# Tuning a nanobody against spore germination protein B3

The target is spore germination protein B3 from *Pelotomaculum propionicicum*.

Target sequence: MSIDITRSSTEVEPQYDGDSVWFNVNIDLEGDLLEQQSAENILEREVRKAIEEKIAGEVEEKVGIALEKAQREYGVDVFDFGVAFHQKYPGEWKELKGHWDEVFSNAEVNLTVEAHLRRSGLQGRRTAEK

Starting nanobody, numbered sequentially: QVQLQESGGGLVQPGGSLRLSCAASGSTSSITQSGWYRQAPGKQREQVATIRSSGRTNYADSVKGRFTISRDNAKNTVYLQMNSLKPEDTAVYYCNAFVPKGPGINTSSWGQGTQVTVSS

Structure prediction before any mutation:
Amino acid sequence: MSIDITRSSTEVEPQYDGDSVWFNVNIDLEGDLLEQQSAENILEREVRKAIEEKIAGEVEEKVGIALEKAQREYGVDVFDFGVAFHQKYPGEWKELKGHWDEVFSNAEVNLTVEAHLRRSGLQGRRTAEK
Amino acid sequence: QVQLQESGGGLVQPGGSLRLSCAASGSTSSITQSGWYRQAPGKQREQVATIRSSGRTNYADSVKGRFTISRDNAKNTVYLQMNSLKPEDTAVYYCNAFVPKGPGINTSSWGQGTQVTVSS
């Protein structure tokens, strides 16, 4: 498996309904499939999707372990989800900030990890975009 | 552990309606949230509508008043009723479902997508 990860981004979207706090965490990975791919266009797409799912699954598992440790072992918002909450809900933050680590530790997290791999058809363009 | 299959896409004229279905199988009783997302060519996938197990819904501003998400628990199926369709709604529509992975952590499964084309 020859893969060059070119970009990684994380979005934390807090949600609050007046009773419960939860977070939608979206991780997007972008990369290029390097020369080593064989097969027809249809087979390439299916193989690419399988590789994308495998990468996303591995990252999802590692991130899930880190979140569980922060919420269950440490009980501390080490990822600064509170910054995102404060930005979106500044009034409600005043009420929750005094016990934010407890709010963070009890919040549900909806974790989505996606990987998107491009075929390396235009090598010069990839270099220019970095 | 949860498998999703979309259906109901197709070609429709502007102003028309379509109803998308997302049938879930596997460990469906553990689903905490379902949703519909869409991706037009050259654009990033965007959230269209979500429904939590509590029944609480959320919609993108661009579809409020035109689209309705609903769930039939007996059929393990989530629907997206799309009314007053516009060419801008043309996209591949995906459903997803979140299930518990660990304490307080939910991860998603995705369907394969169904094409919706709004064109004269």
């Amino acid at each position: 498996m020859s893969i060059d990860i070119t970009r990684s981004s994380t979005e934390v979207e807090p949600q609050y309904d007046g009773d419960s706090v939860w977070f939608n965490v979206n991780i997007d990975l972008e990369g290029d499939l390097l020369e080593q791919q064989s097969a027809e266009n249809i087979l390439e797409r299916e193989v690419r999707k399988a590789i994308e799912e495998k990468i996303a699954g591995e990252v999802e598992e590692k991130v899930g372990i880190a979140l569980e440790k922060a919420q269950r072992e440490y009980g501390v918002d080490v990822f600064d989800f509170g910054v995102a909450f404060h930005q979106k809900y500044p009034g409600e933050w005043k009420e929750l900030k005094g016990h934010w680590d407890e709010v963070f530790s009890n919040a549900e997290v909806n974790l989505t990890v996606e990987a998107h791999l491009r075929r390396s058809g235009l090598q010069g363009r990839r270099t220019a975009e970095k | 552990q949860v498998q999703l299959q979309e259906s109901g896409g197709g070609l429709v004229q502007p102003g028309g309606s379509l109803r998308l279905s997302c049938a879930a199988s596997g460990s469906t009783s553990s689903i905490t949230q379902s949703g519909w997302y869409r991706q037009a060519p050259g654009k990033q996938r965007e959230q269209v509508a979500t429904i939590r197990s509590s029944g609480r819904t959320n919609y993108a501003d661009s579809v409020k008043g035109r689209f309705t998400i609903s769930r039939d628990n007996a059929k393990n199926t989530v629907y997206l009723q799309m009314n007053s369709l516009k060419p801008e709604d043309t996209a591949v529509y995906y459903c997803n479902a979140f299930v518990p992975k660990g304490p307080g952590i939910n991860t998603s499964s995705w369907g394969q997508g169904t094409q919706v084309t709004v064109s004269s």

All structures and outcomes here are computed predictions of the interface, not measurements.

## CDR3 and its supporting contacts

Round 1 puts phenylalanine in place of Arg52 and aspartate in place of Gly104 in the nanobody. Arg52, in CDR2, touches target Trp22 and salt-bridges Glu108; Gly104, in CDR3, shares a backbone hydrogen bond with target Val109. The variant ranks far worse, with no reliable binding pose. Losing a positive charge and adding a negative one near target Glu108 may both hurt.

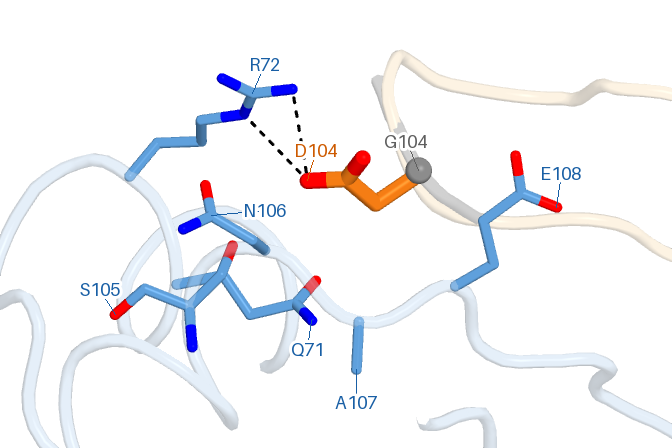
Aspartate (orange) in place of Gly104 (gray), with target residues including Gln71 and Glu108 in blue. Only one of the repeated predictions is pictured each time, with dashes for its possible hydrogen bonds; the text goes by what most predictions agree on, which may be fewer bonds.

Round 2 tries aspartate in place of Phe98, which rests on target Asn110, and serine in place of Ile105, which meets target helix residues Gly64, Leu67 and Glu68. Predicted binding is greatly reduced. The pose is uncertain, plausibly because both substitutions remove hydrophobic surface.

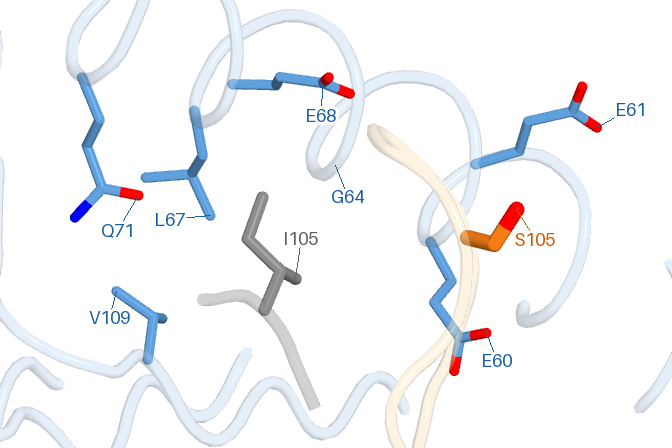
Serine in place of Ile105, overlaid on the earlier pose, near target Gly64 and Leu67.

Round 3 repeats serine in place of Ile105, adding threonine in place of Ser108, which grazes target Leu111 and Thr112. This is far inferior by the score, with no dependable pose. Suspicion falls on losing Ile105, though that change is never tested alone.

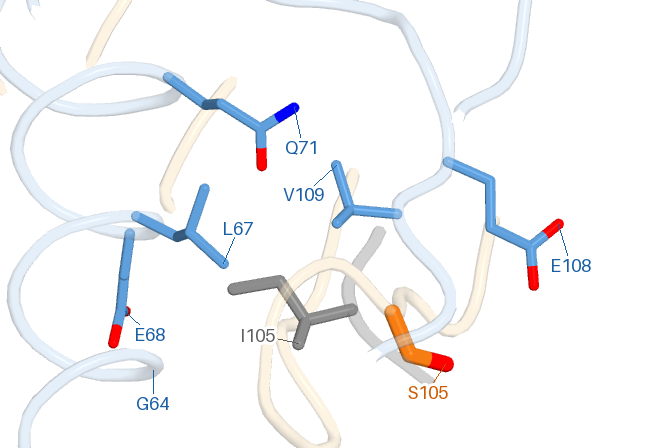
Serine in place of Ile105, beside target Leu67, Glu68 and Val109.

Round 4 puts tryptophan in place of Gly104 and leucine in place of binder Asn106. The asparagine hydrogen-bonds to target Glu108 and Asn110, and pairs its backbone with Val109 and Leu111. The design ranks far worse and cannot be placed confidently. Leucine lacks the amide's hydrogen-bonding groups, and tryptophan may be too bulky.

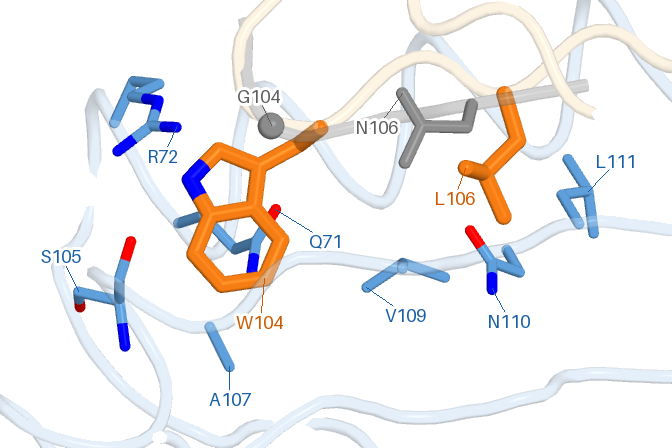
Tryptophan and leucine in place of Gly104 and Asn106, overlaid on the earlier pose, near target Val109 and Asn110.

Round 5 combines leucine in place of Arg52, the partner of target Glu108, with tryptophan in place of Gly104. The pair is predicted to be very harmful. Without a trustworthy pose, lost charge and added bulk both remain possible causes.

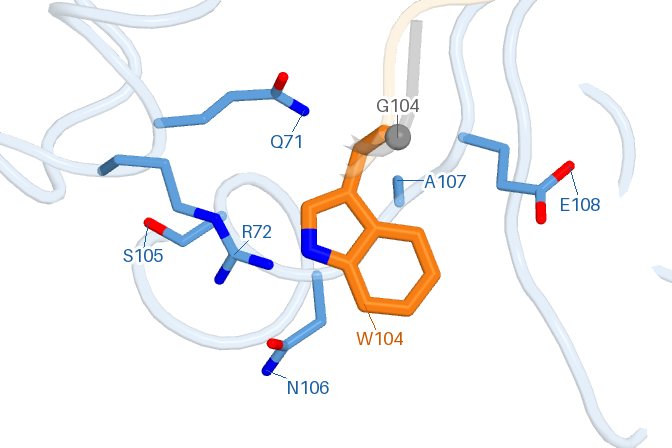
Tryptophan in place of Gly104, near target Gln71, Arg72 and Ala107.

## The target helix and neighboring strands

Round 6, still from the starting design, puts leucines in place of Gly102, which has no steady contact, and Gly104, which bonds through its backbone. Predicted binding is improved, and this becomes the baseline. Leu102 lies against target Gly64, Ile65 and Glu68. Leu104 keeps the backbone bond and reaches target Gln71, Asn106, Ala107 and Glu108. Together, the added packing apparently outweighs helix contacts lost by binder Pro103 and Ile105.

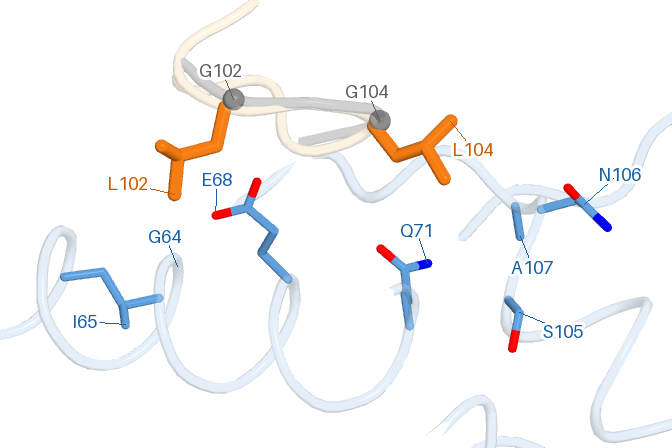
Leucines in place of Gly102 and Gly104, with target Ile65, Glu68 and Gln71.

Round 7 tries histidine in place of Phe98, over target Asn110, and lysine in place of Leu102, on the helix. It ranks worse. Yet His98 adds hydrogen bonds to target Thr112 and the Leu111 backbone, and Lys102 salt-bridges target Glu61. These gains may not repay the cost of stripping water from polar groups.

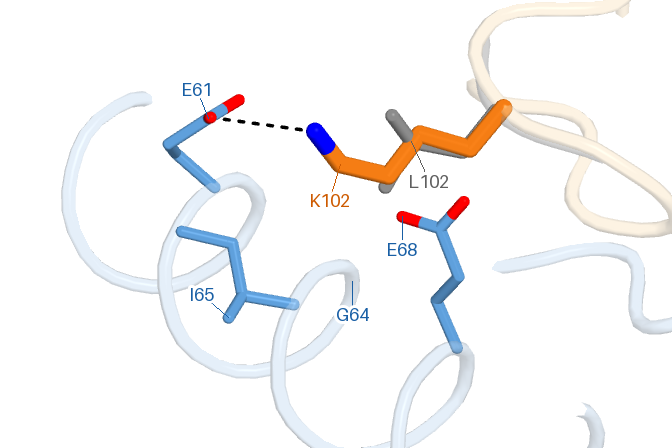
Lysine in place of Leu102, with target Glu61, Ile65 and Glu68.

Round 8 puts glutamate in place of Gln33, threonine in place of Arg56 and valine in place of Thr107. On the target, Gln33 of CDR1 hydrogen-bonds to Asn110, Arg56 salt-bridges Asp17, and Thr107 touches Glu60. Predicted binding is sharply reduced, and no convincing pose emerges. The shift toward negative charge may suit this acidic surface poorly.

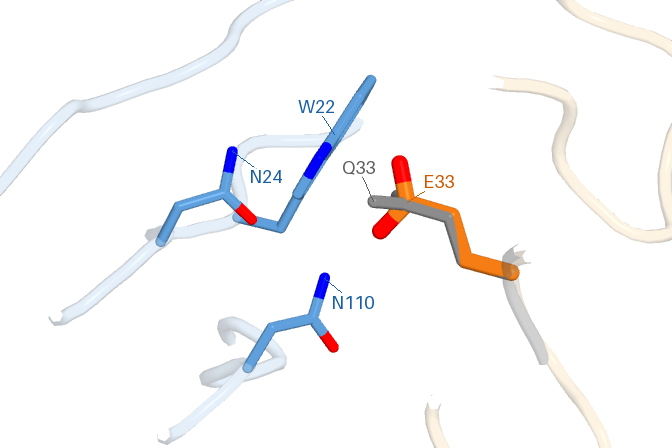
Glutamate in place of Gln33, overlaid on the earlier pose, near target Trp22, Asn24 and Asn110.

Round 9 revisits the contacts with target Asn110 and the helix, using tyrosine in place of Phe98 and histidine in place of Leu102. Predicted binding is essentially unchanged, so the baseline stays. Both keep much of the old packing and add hydrogen bonds, to target Thr112 and Glu68 respectively, which perhaps merely replace bonds to water.

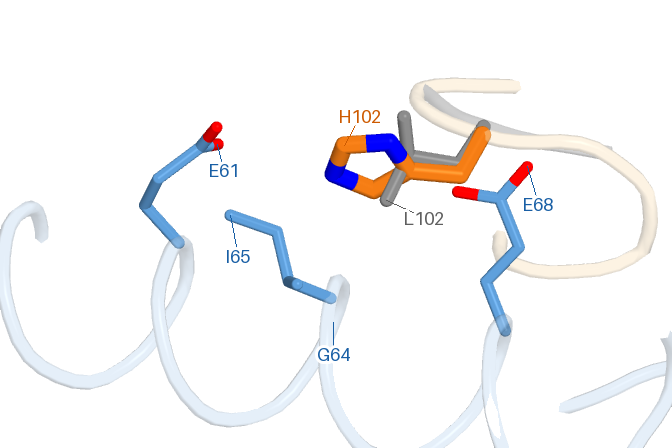
Histidine in place of Leu102, with target Gly64 and Glu68.

## CDR2 and the flanks of CDR3

Round 10 puts isoleucine in place of Arg52 and valine in place of binder Asn106, both polar partners of target Glu108. The result is a far poorer predicted binder with an unresolved pose. A likely reason is that neither hydrocarbon side chain can supply those polar interactions.

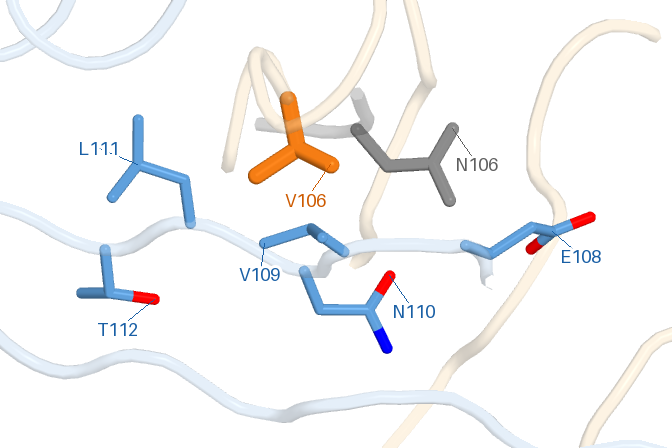
Valine in place of binder Asn106, overlaid on the earlier pose, with target Glu108 through Thr112.

Round 11 uses threonine in place of Arg56, which pairs with target Asp17, and valine in place of Thr107, beside target Glu60. It is superior by the score and becomes the baseline. Thr56 hydrogen-bonds to Asp17 and Val107 still touches Glu60, so the contacts don't readily explain the gain. Round 8 differs only by binder Glu33, which pins that loss on replacing Gln33.

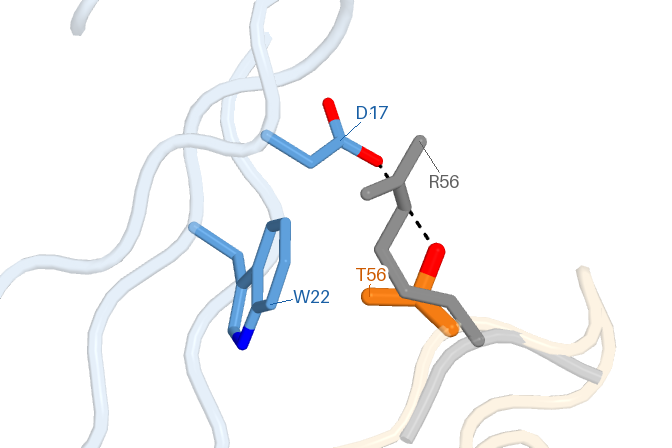
Threonine in place of Arg56, with target Asp17 and Trp22.

Round 12 tries tryptophan in place of Pro103, histidine in place of Leu104 and leucine in place of Ser108. On the target, the proline meets Glu68 and Arg72, Leu104 spans Gln71 and Asn106 through Glu108, and the serine brushes the strand. The trio ranks worse. Trp103 adds target Gln71 and Leu108 leans on Thr112, but His104 packs only against target Asn106. That shrinkage, or losing proline's rigidity, could be responsible.

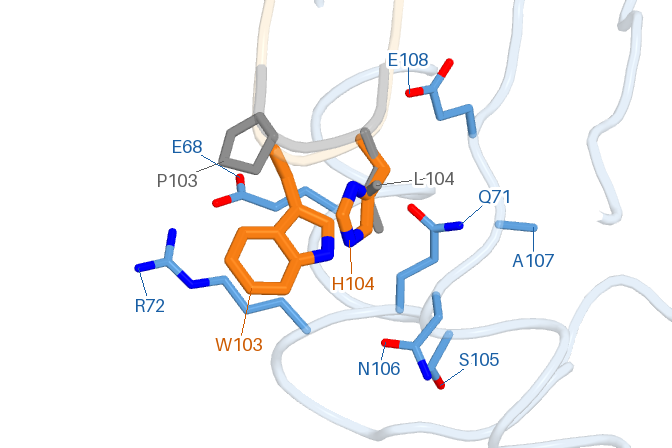
Tryptophan and histidine in place of Pro103 and Leu104, with target Gln71, Arg72 and Asn106.

Round 13 puts phenylalanine in place of Leu102, on the helix, and threonine back in place of Val107, against target Glu60. This is predicted to be harmless but no improvement, and is not kept. Both retain the same partners, suggesting fairly tolerant positions.

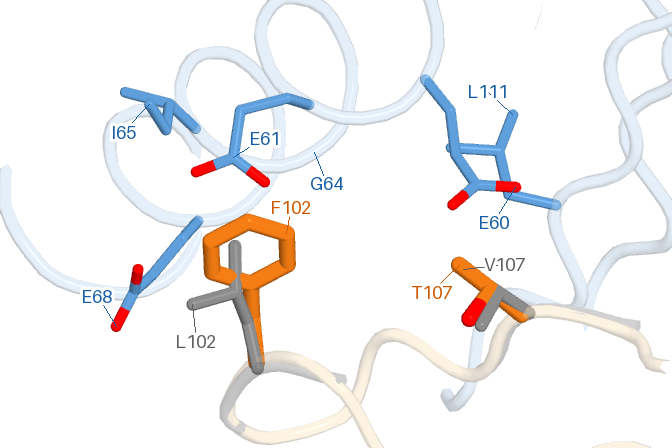
Phenylalanine and threonine in place of Leu102 and Val107, with target Glu60, Ile65 and Glu68.

Round 14 tests leucine in place of Phe98, over target Asn110, and phenylalanine in place of Leu104, between target Gln71 and Glu108. It is far inferior by the score. Leu98 keeps its contact, while Phe104 trades target Gln71 for Arg72. Binder Gln33 and Asn58 lose hydrogen bonds to target Asn110 and Gln15, hinting that the new shapes shift the wider interface.

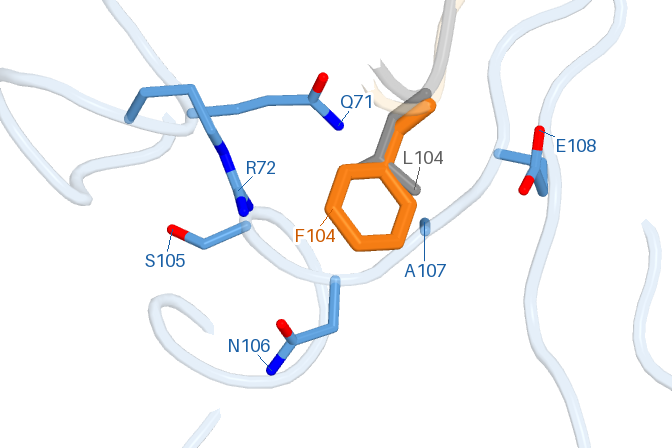
Phenylalanine in place of Leu104, with target Gln71, Arg72 and Ala107.

Round 15 puts glutamine in place of Arg52, which now just lies against target Trp22, and isoleucine in place of Thr56, bonded to target Asp17. Predicted binding is greatly reduced. Gln52 scarcely reaches Trp22, Ile56 has no steady partner, and binder Asn58 loses its bond to target Gln15. CDR2 seems to lose its hold.

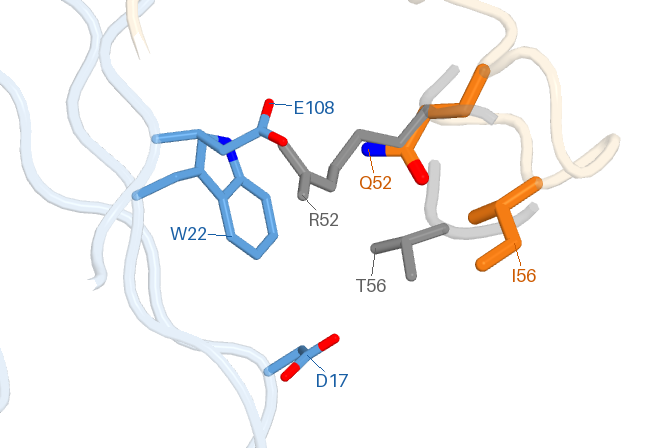
Glutamine and isoleucine in place of Arg52 and Thr56, with target Asp17, Trp22 and Glu108.

Round 16 brings asparagine in place of Ser53, valine in place of Asn58 and alanine in place of Ser108. Asn58 hydrogen-bonds to target Gln15, while the serines make little or no contact. The design ranks better and becomes the baseline. Val58 now rests against Gln15, and the other two gain no contacts. That packing may help, though indirect effects on loop shape are also possible.

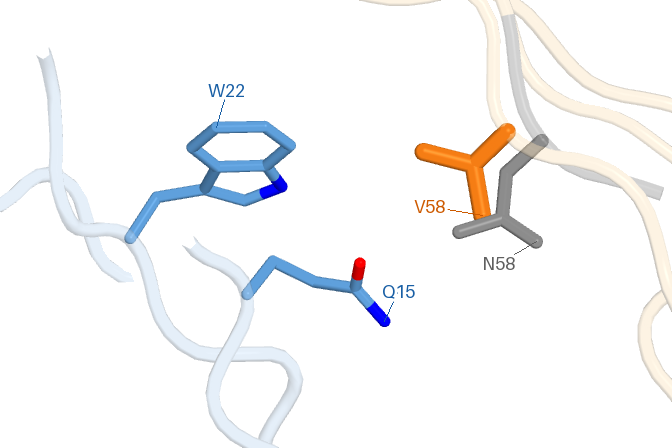
Valine in place of Asn58, with target Gln15 and Trp22.

## The front half of CDR3

Round 17 tries isoleucine in place of Phe98, serine in place of Lys101 and tyrosine in place of Pro103. On the target, Phe98 covers Asn110, Lys101 salt-bridges Glu60, and Pro103 meets Glu68 and Arg72. This is a much poorer predicted binder. Ile98 keeps its contact, but the salt bridge disappears, Tyr103 moves to target Glu61, Gly64 and Ile65, and binder Thr56 leaves target Asp17. The loop probably sits differently.

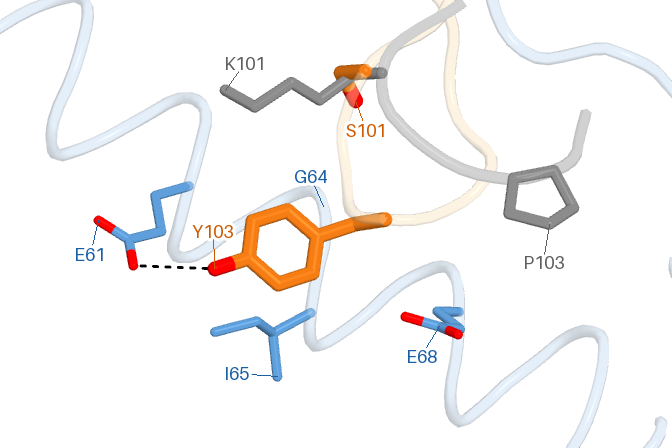
Serine and tyrosine in place of Lys101 and Pro103, with the old binder overlaid on the new pose, near target Glu61 and Ile65.

Round 18 puts asparagine in place of Thr56, which both touches and hydrogen-bonds to target Asp17, and serine in place of Phe98, over target Asn110. It ranks worse. Both newcomers hydrogen-bond to those partners, and further bonds appear nearby, but binder Val58 and Lys101 lose target Gln15 and Glu60. Extra hydrogen bonds seem not to cover the lost packing and salt bridge.

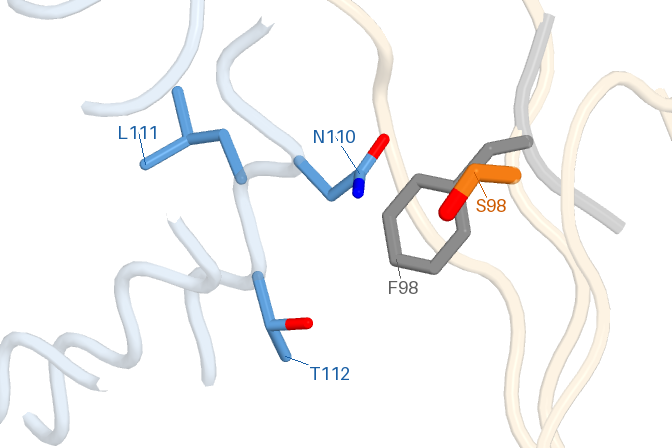
Serine in place of Phe98, with target Asn110, Leu111 and Thr112.

## What this target wants

The best design carries the substitutions of rounds 6, 11 and 16. It ranks far better than the start and has a confidently predicted interface.

Final sequence: QVQLQESGGGLVQPGGSLRLSCAASGSTSSITQSGWYRQAPGKQREQVATIRNSGTTVYADSVKGRFTISRDNAKNTVYLQMNSLKPEDTAVYYCNAFVPKLPLINVASWGQGTQVTVSS

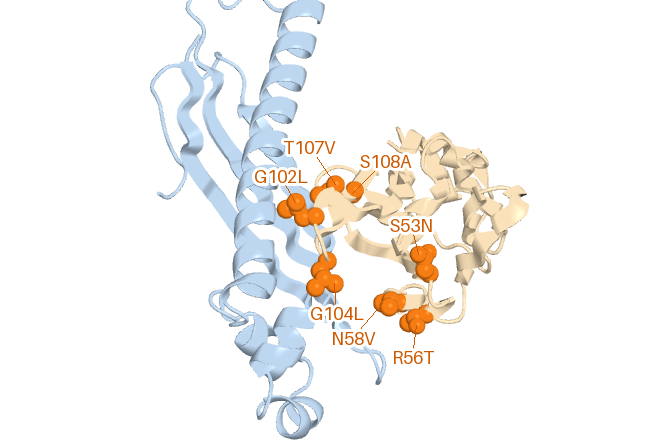
The final complex, with the target pale blue, the binder pale orange and changed side chains as orange spheres.

The predictions favor a CDR3 that pairs its backbone with target Val109 and Leu111 while laying hydrophobic side chains against the helix. In the binder, that means Pro103, Leu104 and Ile105 for packing, the Asn106 amide for hydrogen bonds, and phenylalanine or tyrosine at 98. Lys101 complements target Glu60. Position 102 appears to accept leucine, phenylalanine or histidine, and 107 valine or threonine.

Elsewhere in the binder, they favor neutral Gln33, Arg52 against target Trp22, threonine at 56 and valine at 58. Framework Arg45, never varied, keeps a salt bridge to target Glu114.

The clearest thing to avoid is glutamate at binder position 33. Designs that replace Arg52, Pro103, Ile105 or Asn106, or put aspartate or an aromatic ring at 104, also rank worse, although those substitutions always come with others. Extra hydrogen bonds do not reliably improve predicted binding.